Minibinder variants against Streptococcus pyogenes RecU

This site asks a binder to cover nonpolar side chains on a helix while also meeting a neighboring patch of loops and strands rich in lysine, arginine and hydrogen-bonding groups. The target is the Holliday junction resolvase RecU from Streptococcus pyogenes serotype M2, and the binder is a helical protein of 81 residues. All structures and binding changes here come from computation, with none observed in an experiment.

Target sequence: MVNYPHNLIRQKVSSVQKQTKQNKVDFANRGMSFEAAINATNDYYLSRQIAVIHKKPTPVQIVKVDYPKRSRAKIVEAYFRQASTTDYCGVYKGHYVDFEAKETRQKTAMPMKNFHLHQIEHMACVLHQKGICFVLLHFSTLKETYYLPAQALISFYQIDNGSKSMPIDYIRKNGFKVAFGAFPQVPYLNIIEQNFLGGDYN

Starting binder: NSGKSKEEKAAEAAELFEKILQVVPEKYREEAVENYLAFLETDDGDNPEALRKFHEDFLDMYIDDEELEKEFMRQFDEIMQ

Modelled complex:
Amino acid sequence: MVNYPHNLIRQKVSSVQKQTKQNKVDFANRGMSFEAAINATNDYYLSRQIAVIHKKPTPVQIVKVDYPKRSRAKIVEAYFRQASTTDYCGVYKGHYVDFEAKETRQKTAMPMKNFHLHQIEHMACVLHQKGICFVLLHFSTLKETYYLPAQALISFYQIDNGSKSMPIDYIRKNGFKVAFGAFPQVPYLNIIEQNFLGGDYN
Amino acid sequence: NSGKSKEEKAAEAAELFEKILQVVPEKYREEAVENYLAFLETDDGDNPEALRKFHEDFLDMYIDDEELEKEFMRQFDEIMQ
Repeated sequence: MVNYPHNLIRQKVSSVQKQTKQNKVDFANRGMSFEAAINATNDYYLSRQIAVIHKKPTPVQIVKVDYPKRSRAKIVEAYFRQASTTDYCGVYKGHYVDFEAKETRQKTAMPMKNFHLHQIEHMACVLHQKGICFVLLHFSTLKETYYLPAQALISFYQIDNGSKSMPIDYIRKNGFKVAFGAFPQVPYLNIIEQNFLGGDYN
Repeated sequence: NSGKSKEEKAAEAAELFEKILQVVPEKYREEAVENYLAFLETDDGDNPEALRKFHEDFLDMYIDDEELEKEFMRQFDEIMQ
């Protein structure tokens, strides 16, 4: 049995806290969450007339509505519903675009708890209708972002059913690293253009 | 609790991580330590909310027992209080 000596992690923690932090730059160095960076990227695409892509509304089941004024409804009771689809969708150059975004602080793998069966089924449906479907995966510890085609996620889910994590090596092999940008912060449309719509070499 | 230094909280969190490692399958323990130390080297390595999210993902990846995961997260929250 391979075990670490008593207090070795505590000693390493103390040593790391005294060292200079890694210097890699991304949107987090500007105080942005991954979601905020994607929203800013989508706003950039809209403002430049490149694409119309938005975050979908949070799904709720409305139970009770009051009308304190005839022209104004007040939701007084609602329940959150389980999301049945991905968080983002829109149109780019006449193509339906549909994606989910996930983030982890792990270096080696993306937790599979982040992907629900109904989302996987939705992605398969979008691909069947010839939509462009993918996931954006951010490894905040590495400050790296990946575009993973939905086909690759579905294949991993089907082949390794019950696996609790998707290794970063699988993501690197089957996906595309998204370069850091100032504007846009997460330039995922470059991946789409190069591999689906650019027509150049893919 | 409110009297703990940042360093004391970090040391207690590291002790908790060592306890968690004992229930992680042996084949994943080196990877688990690599993940933890790599996170601690980042700018967010001393951020309590970021460390909490690290532990949530970590437990989801390596622990099959949902009740044990909840207990480890309860202990983590008690340390960071």

In the starting design, which is the current lead at the outset, binder helices 1 and 2 cover target I9, V13 and V16. Helices 2 and 3 meet the target stretch from T104 to K113, and binder D64 pairs with target K164. Replacements always refer to the binder.

The E30K mutant is a far poorer predicted binder than the current lead. Binder E30, in helix 2, only grazes target Y4, and the lysine version cannot be placed reliably on the target. Reversing a charge may be unwelcome near so basic a surface, but that faint contact does not explain the size of the loss.

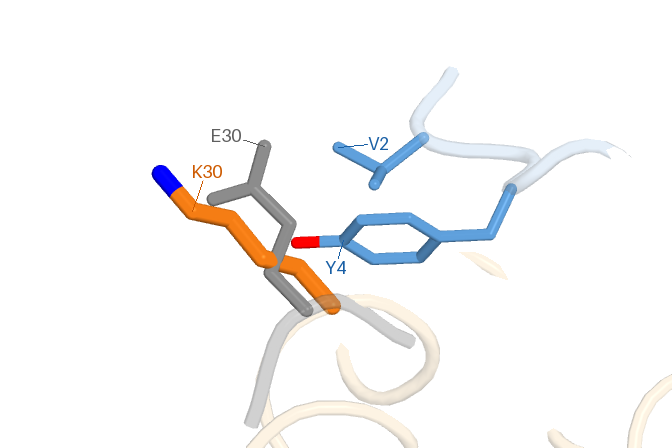
E30K is shown with the old side chain in gray, the new one in orange, and target V2 and Y4 in blue. These views use one predicted model apiece and draw its polar contacts as dashes; the text goes by what most predictions agree on, which may be fewer bonds.

Combining E30K with T42S and I63V has a strongly negative predicted effect. In the current lead's loops, T42 rests on target T141 and the backbone of I63 hydrogen-bonds to target K164. The mutant has no dependable pose, and since E30K does comparable harm alone, the two conservative replacements cannot be judged.

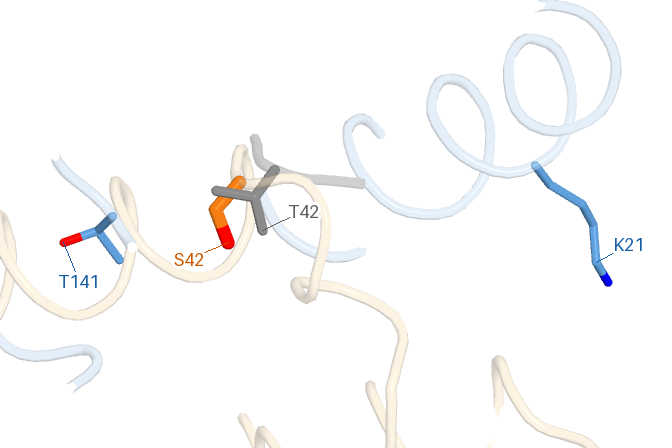
T42S is shown with target K21 and T141.

A50Y leaves predicted binding about the same. Alanine in binder helix 3 scarcely reaches target R105, whereas tyrosine lies against it. Elsewhere, binder E18 gains a salt bridge to target R10, but binder E34 loses its bridge to target K107 and binder N35 loses hydrogen bonds to target T108. These changes may cancel, and the tyrosine is not kept.

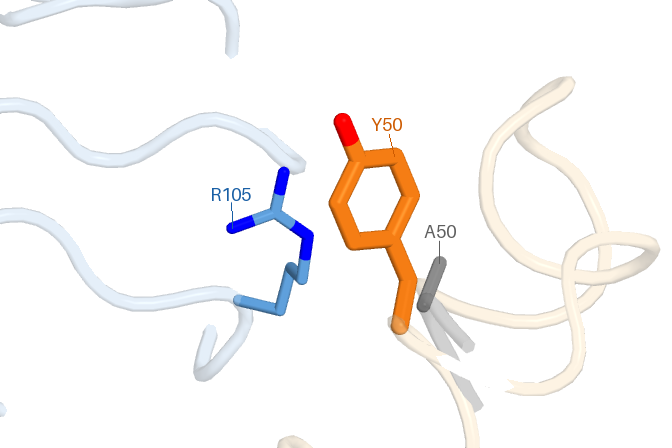
A50Y is shown with target R105.

With A11E and I63V, the predicted effect is large and negative. Binder A11, in helix 1, brushes target R10, while binder I63 bonds to target K164 through its backbone, which valine could also do. The mutant's placement is uncertain, and the old contacts single out neither replacement.

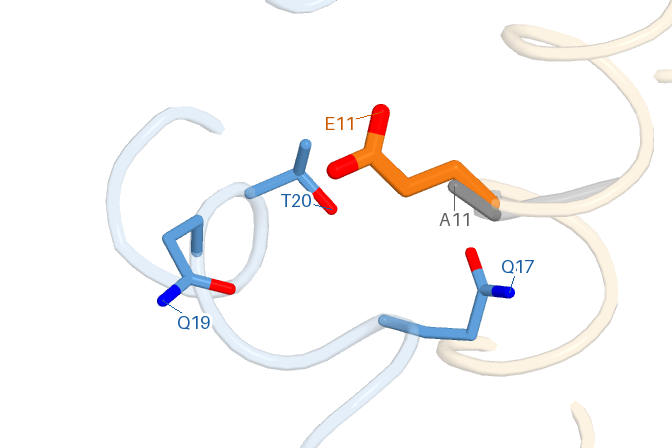
A11E is shown with target Q17, Q19 and T20, with the old binder overlaid on the new pose.

D57E with M61L gives a much poorer predicted binder. Both original helix 3 residues sit against target Q106 and P111; D57 also hydrogen-bonds to target T104, and M61 reaches target S165. No reliable complex emerges. A longer acid or a branched hydrophobe may fit this spot badly despite similar chemistry, though their effects are not separated.

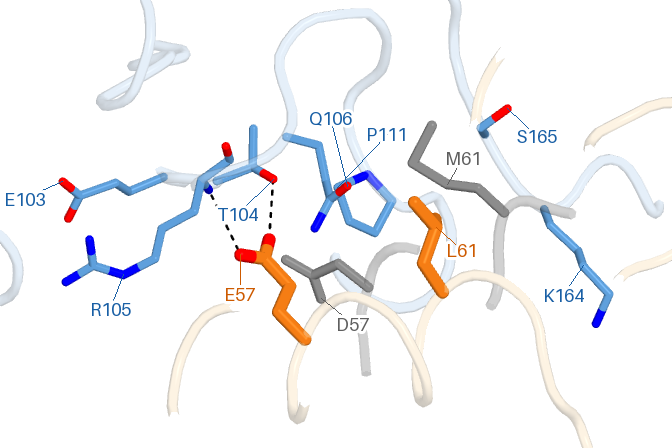
D57E and M61L are shown with target residues including T104, Q106, P111 and S165.

The mutant carrying V33A, N35E and D64N is a far poorer predicted binder, with no trustworthy pose. Binder V33 ordinarily leans on target Y4, binder N35 hydrogen-bonds to the target backbone at K107 and T108, and binder D64 forms a salt bridge with target K164. The replacements remove nonpolar bulk, a hydrogen-bond donor and a charge, respectively, and any of these could matter.

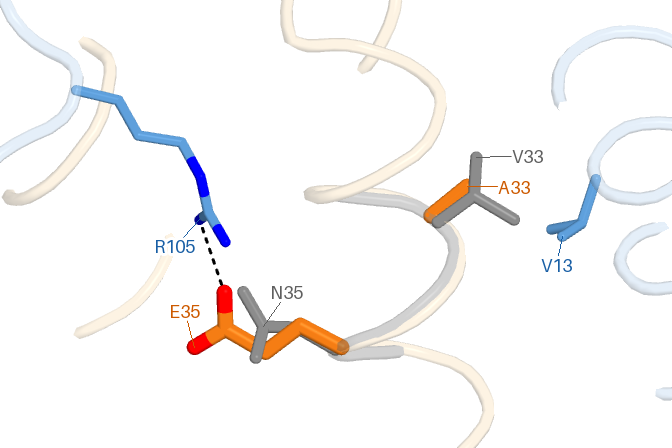
N35E and V33A are shown with target V13 and R105, with the old binder overlaid on the new pose.

For N35E, L40K and E41K together, the predicted effect is strongly negative. Besides altering the hydrogen-bonding asparagine, this mutant puts lysines where binder L40 and E41 cover target V13 and V16. Its pose is unresolved, but a charge is plausibly a poor substitute for leucine against valine. Both mutants containing N35E fare badly, which casts suspicion on it without isolating it.

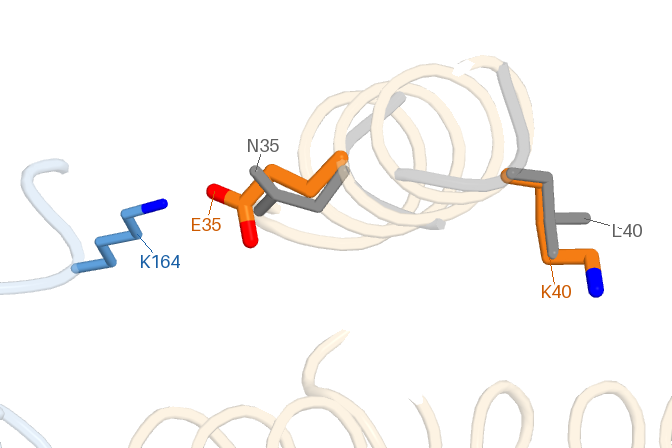
N35E and L40K are shown with target K164, with the old binder superimposed on the new pose.

D57T plus Y62D makes a much poorer predicted binder that cannot be positioned with confidence. Threonine lacks the carboxylate that binder D57 presents near target T104, and aspartate replaces a ring that just reaches target T108. As with D57E, the result suggests a need for aspartate at binder position 57, but a second replacement again clouds the inference.

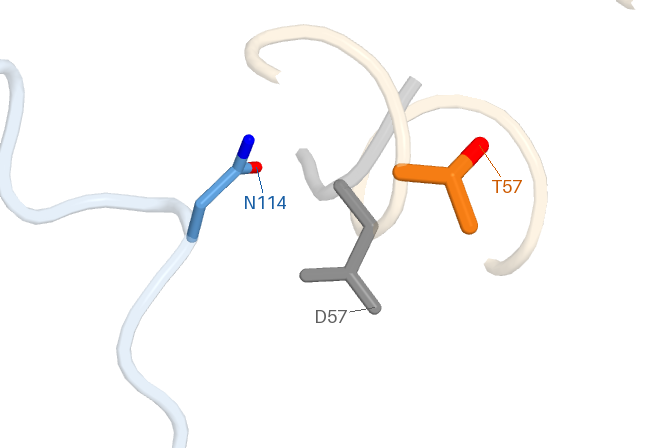
D57T is shown with target N114, with the old binder overlaid on the new pose.

S5T, P25S and F58A together have a strongly positive predicted effect. The two loop positions make no lasting target contact before or after, and binder position 58 only skims target Q106 either way. New contacts appear elsewhere: binder N35, L40 and D43 settle against target Q106, V16 and K21, respectively. Removing the ring or the proline may let the helices seat differently, but no single replacement can take the credit. All three carry forward into the current lead.

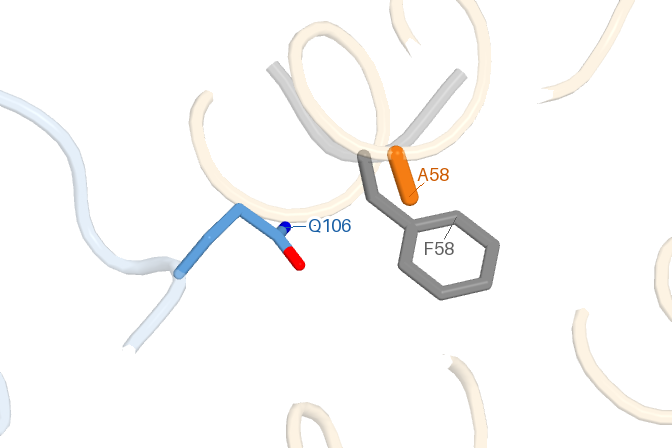
F58A is shown with target Q106.

The predicted effect of A10V with V33T is roughly neutral, and neither is retained. Valine at binder position 10 meets target V13 more fully than alanine, while position 33 trades target Y4 for I9. Binder E18 gains contact with target R10, but binder A14 loses target I9 and R10, so contacts seem to be redistributed rather than improved.

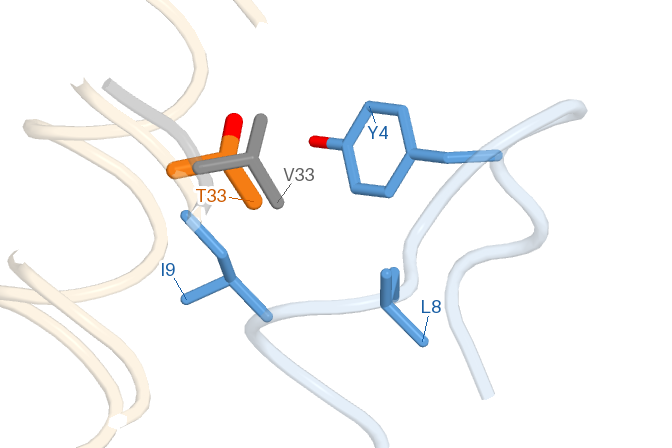
V33T is shown with target Y4, L8 and I9.

L21M with D60E yields a poorer predicted binder. Binder position 21 remains marginal, grazing target Y4 instead of I9. Binder E60 still lies against target K113 but lacks the salt bridge made by D60, perhaps because the extra methylene misplaces the charge. Packing by binder V33, N35 and A38 also diminishes, so the cause may be shared.

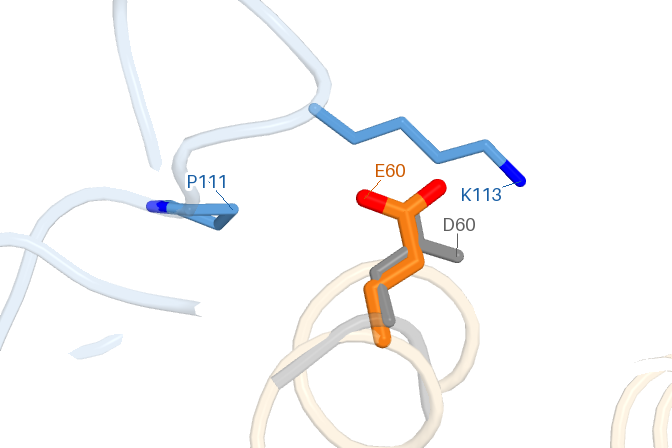
D60E is shown with target P111 and K113.

L51A has a slightly positive predicted effect and joins the current lead. Neither leucine nor alanine at this helix 3 position holds a contact with the target, and binder A14 loses its packing against target I9 and R10. The contacts do not account for the small gain.

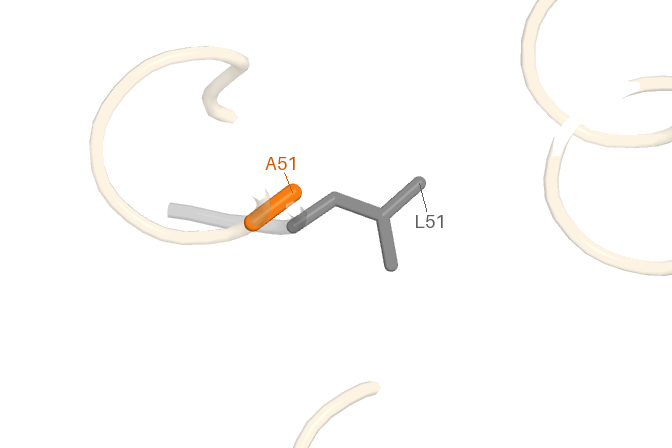
L51A is shown with no target residue near enough to draw.

With L21F, predicted binding is essentially unchanged, and the current lead stands. Leucine lightly touches target I9, whereas phenylalanine rests on target H6 and the binder shifts. Binder helix 1 picks up contacts along the target helix, possibly offset by binder E41 leaving target V16 and binder I63 losing its hydrogen bond to target K164.

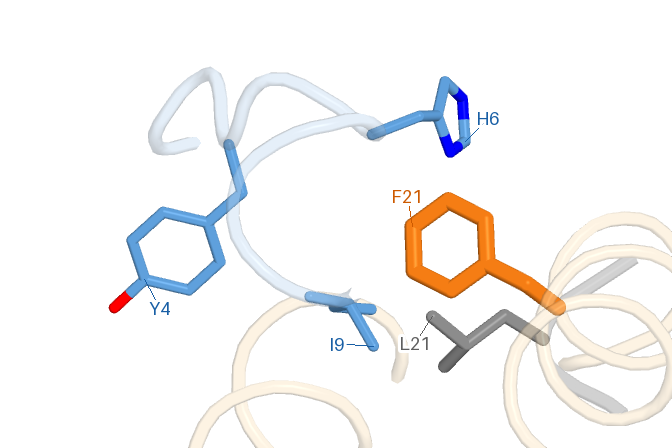
L21F is shown with target Y4, H6 and I9.

D60V and Y62R produce a far poorer predicted binder. Binder D60 pairs with target K113 and makes a backbone hydrogen bond to target K164, while binder Y62 sits at the fringe of target T108 and K164. The mutant has no credible pose. Removing an acid and adding a base beside these lysines probably works against charge complementarity.

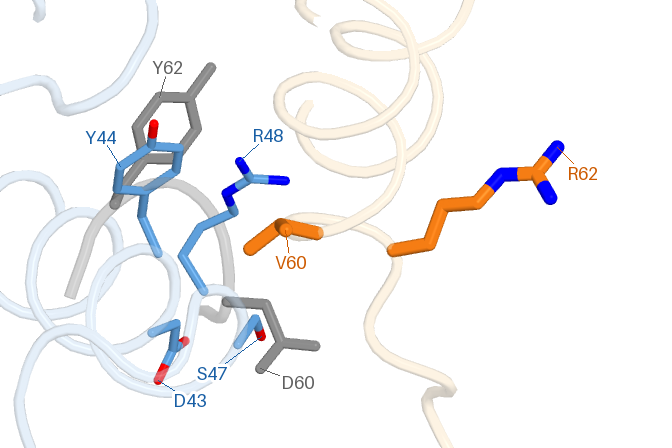
D60V and Y62R are shown with target D43, Y44, S47 and R48, with the old binder superimposed on the new pose.

For A10F with Y36E, the predicted effect is negative. Phenylalanine covers target V13 and Q17, which alanine hardly reaches. Binder position 36 still meets target I9, but a carboxylate is likely a worse partner for isoleucine than an aromatic ring. Binder E41 and I63 also lose their respective contacts with target V16 and K164, and neither replacement is tested alone.

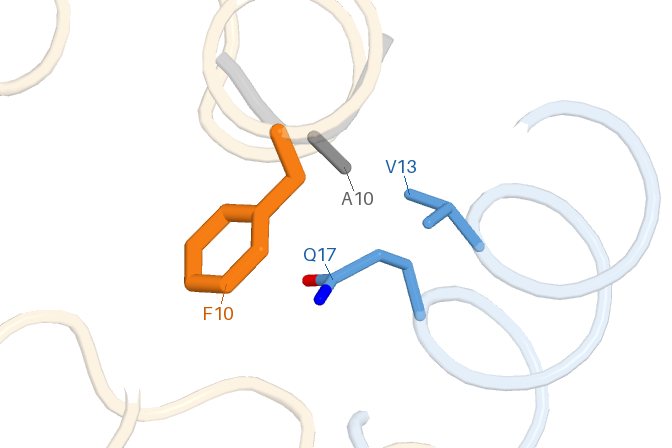
A10F is shown with target V13 and Q17.

A50E with A58M gives a better predicted binder, which becomes the current lead. Binder A50 simply rests against target R105, whereas glutamate forms a salt bridge with it; position 58 stays at the edge of target Q106. The new ion pair is a plausible cause, though methionine may contribute. There are apparent costs too: binder D44 gives up its own bridge to target R105, binder K53 brings a like charge near that arginine, and binder E31 loses a hydrogen bond to target T108.

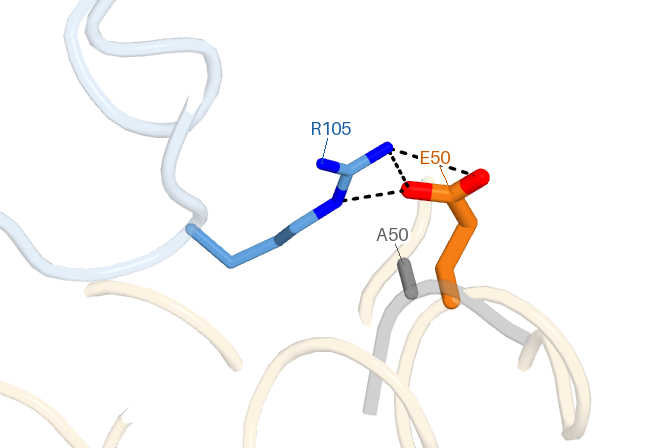
A50E is shown with target R105.

A11E, E30K and E50I together have a strongly negative predicted effect. Isoleucine keeps contact with target R105 but cannot pair with its charge. Binder positions 11 and 30, previously clear of the target, make only glancing contacts, and binder E34 loses its salt bridge to target K107. The lost ion pairs may matter, but E30K is already damaging alone in the starting design.

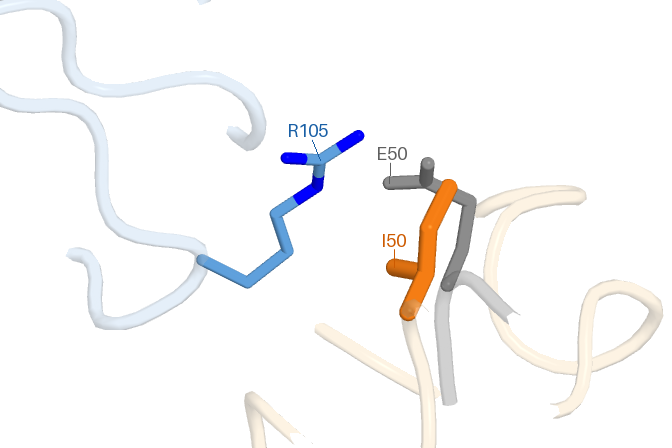
E50I is shown with target R105.

The best design in the series carries S5T, P25S, A50E, L51A and F58M relative to the start. It is a far better predicted binder than the starting design, and its interface is modelled with confidence.

Final binder: NSGKTKEEKAAEAAELFEKILQVVSEKYREEAVENYLAFLETDDGDNPEEARKFHEDMLDMYIDDEELEKEFMRQFDEIMQ

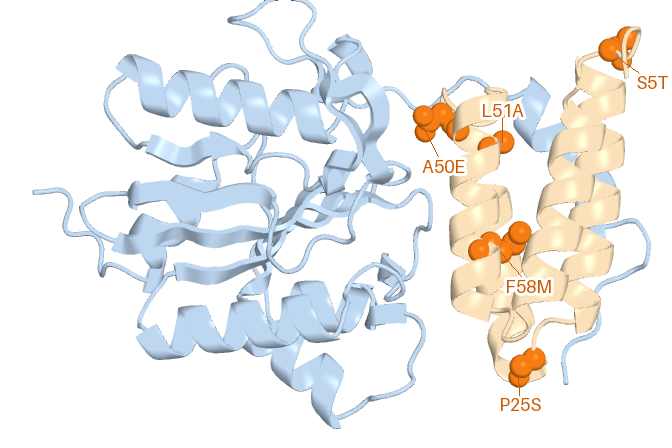
The whole final complex is shown with the target in pale blue, the binder in pale orange, and side chains that differ from the start as orange spheres.

The predictions favor a binder that meets this target's basic residues with well-placed acids: binder E15, E34, E50, D60 and D64 pair with target R10, K107, R105, K113 and K164, respectively. Short polar side chains supply hydrogen bonds, from binder N35 to target Q106 through T108 and from binder D57 to target T104. Nonpolar and aromatic side chains do much of the packing, with binder F17, V33, Y36 and L40 covering target Y4, I9 and V13, binder F39 and F54 lying along target R105, and binder M61 against target P111. The best-ranked variants have alanine or methionine at binder position 58, always alongside T5 and S25, and alanine is slightly preferred at position 51.

The clearest thing to avoid is lysine at binder position 30. With less certainty, because the replacements come in combinations, the predictions also disfavor charges at binder positions 36 and 40, removal of the acids facing target lysines and arginines, and even modest changes to binder N35, D57, D60 or M61. Extra bulk at binder positions 10 and 21 adds contacts without improving predicted binding.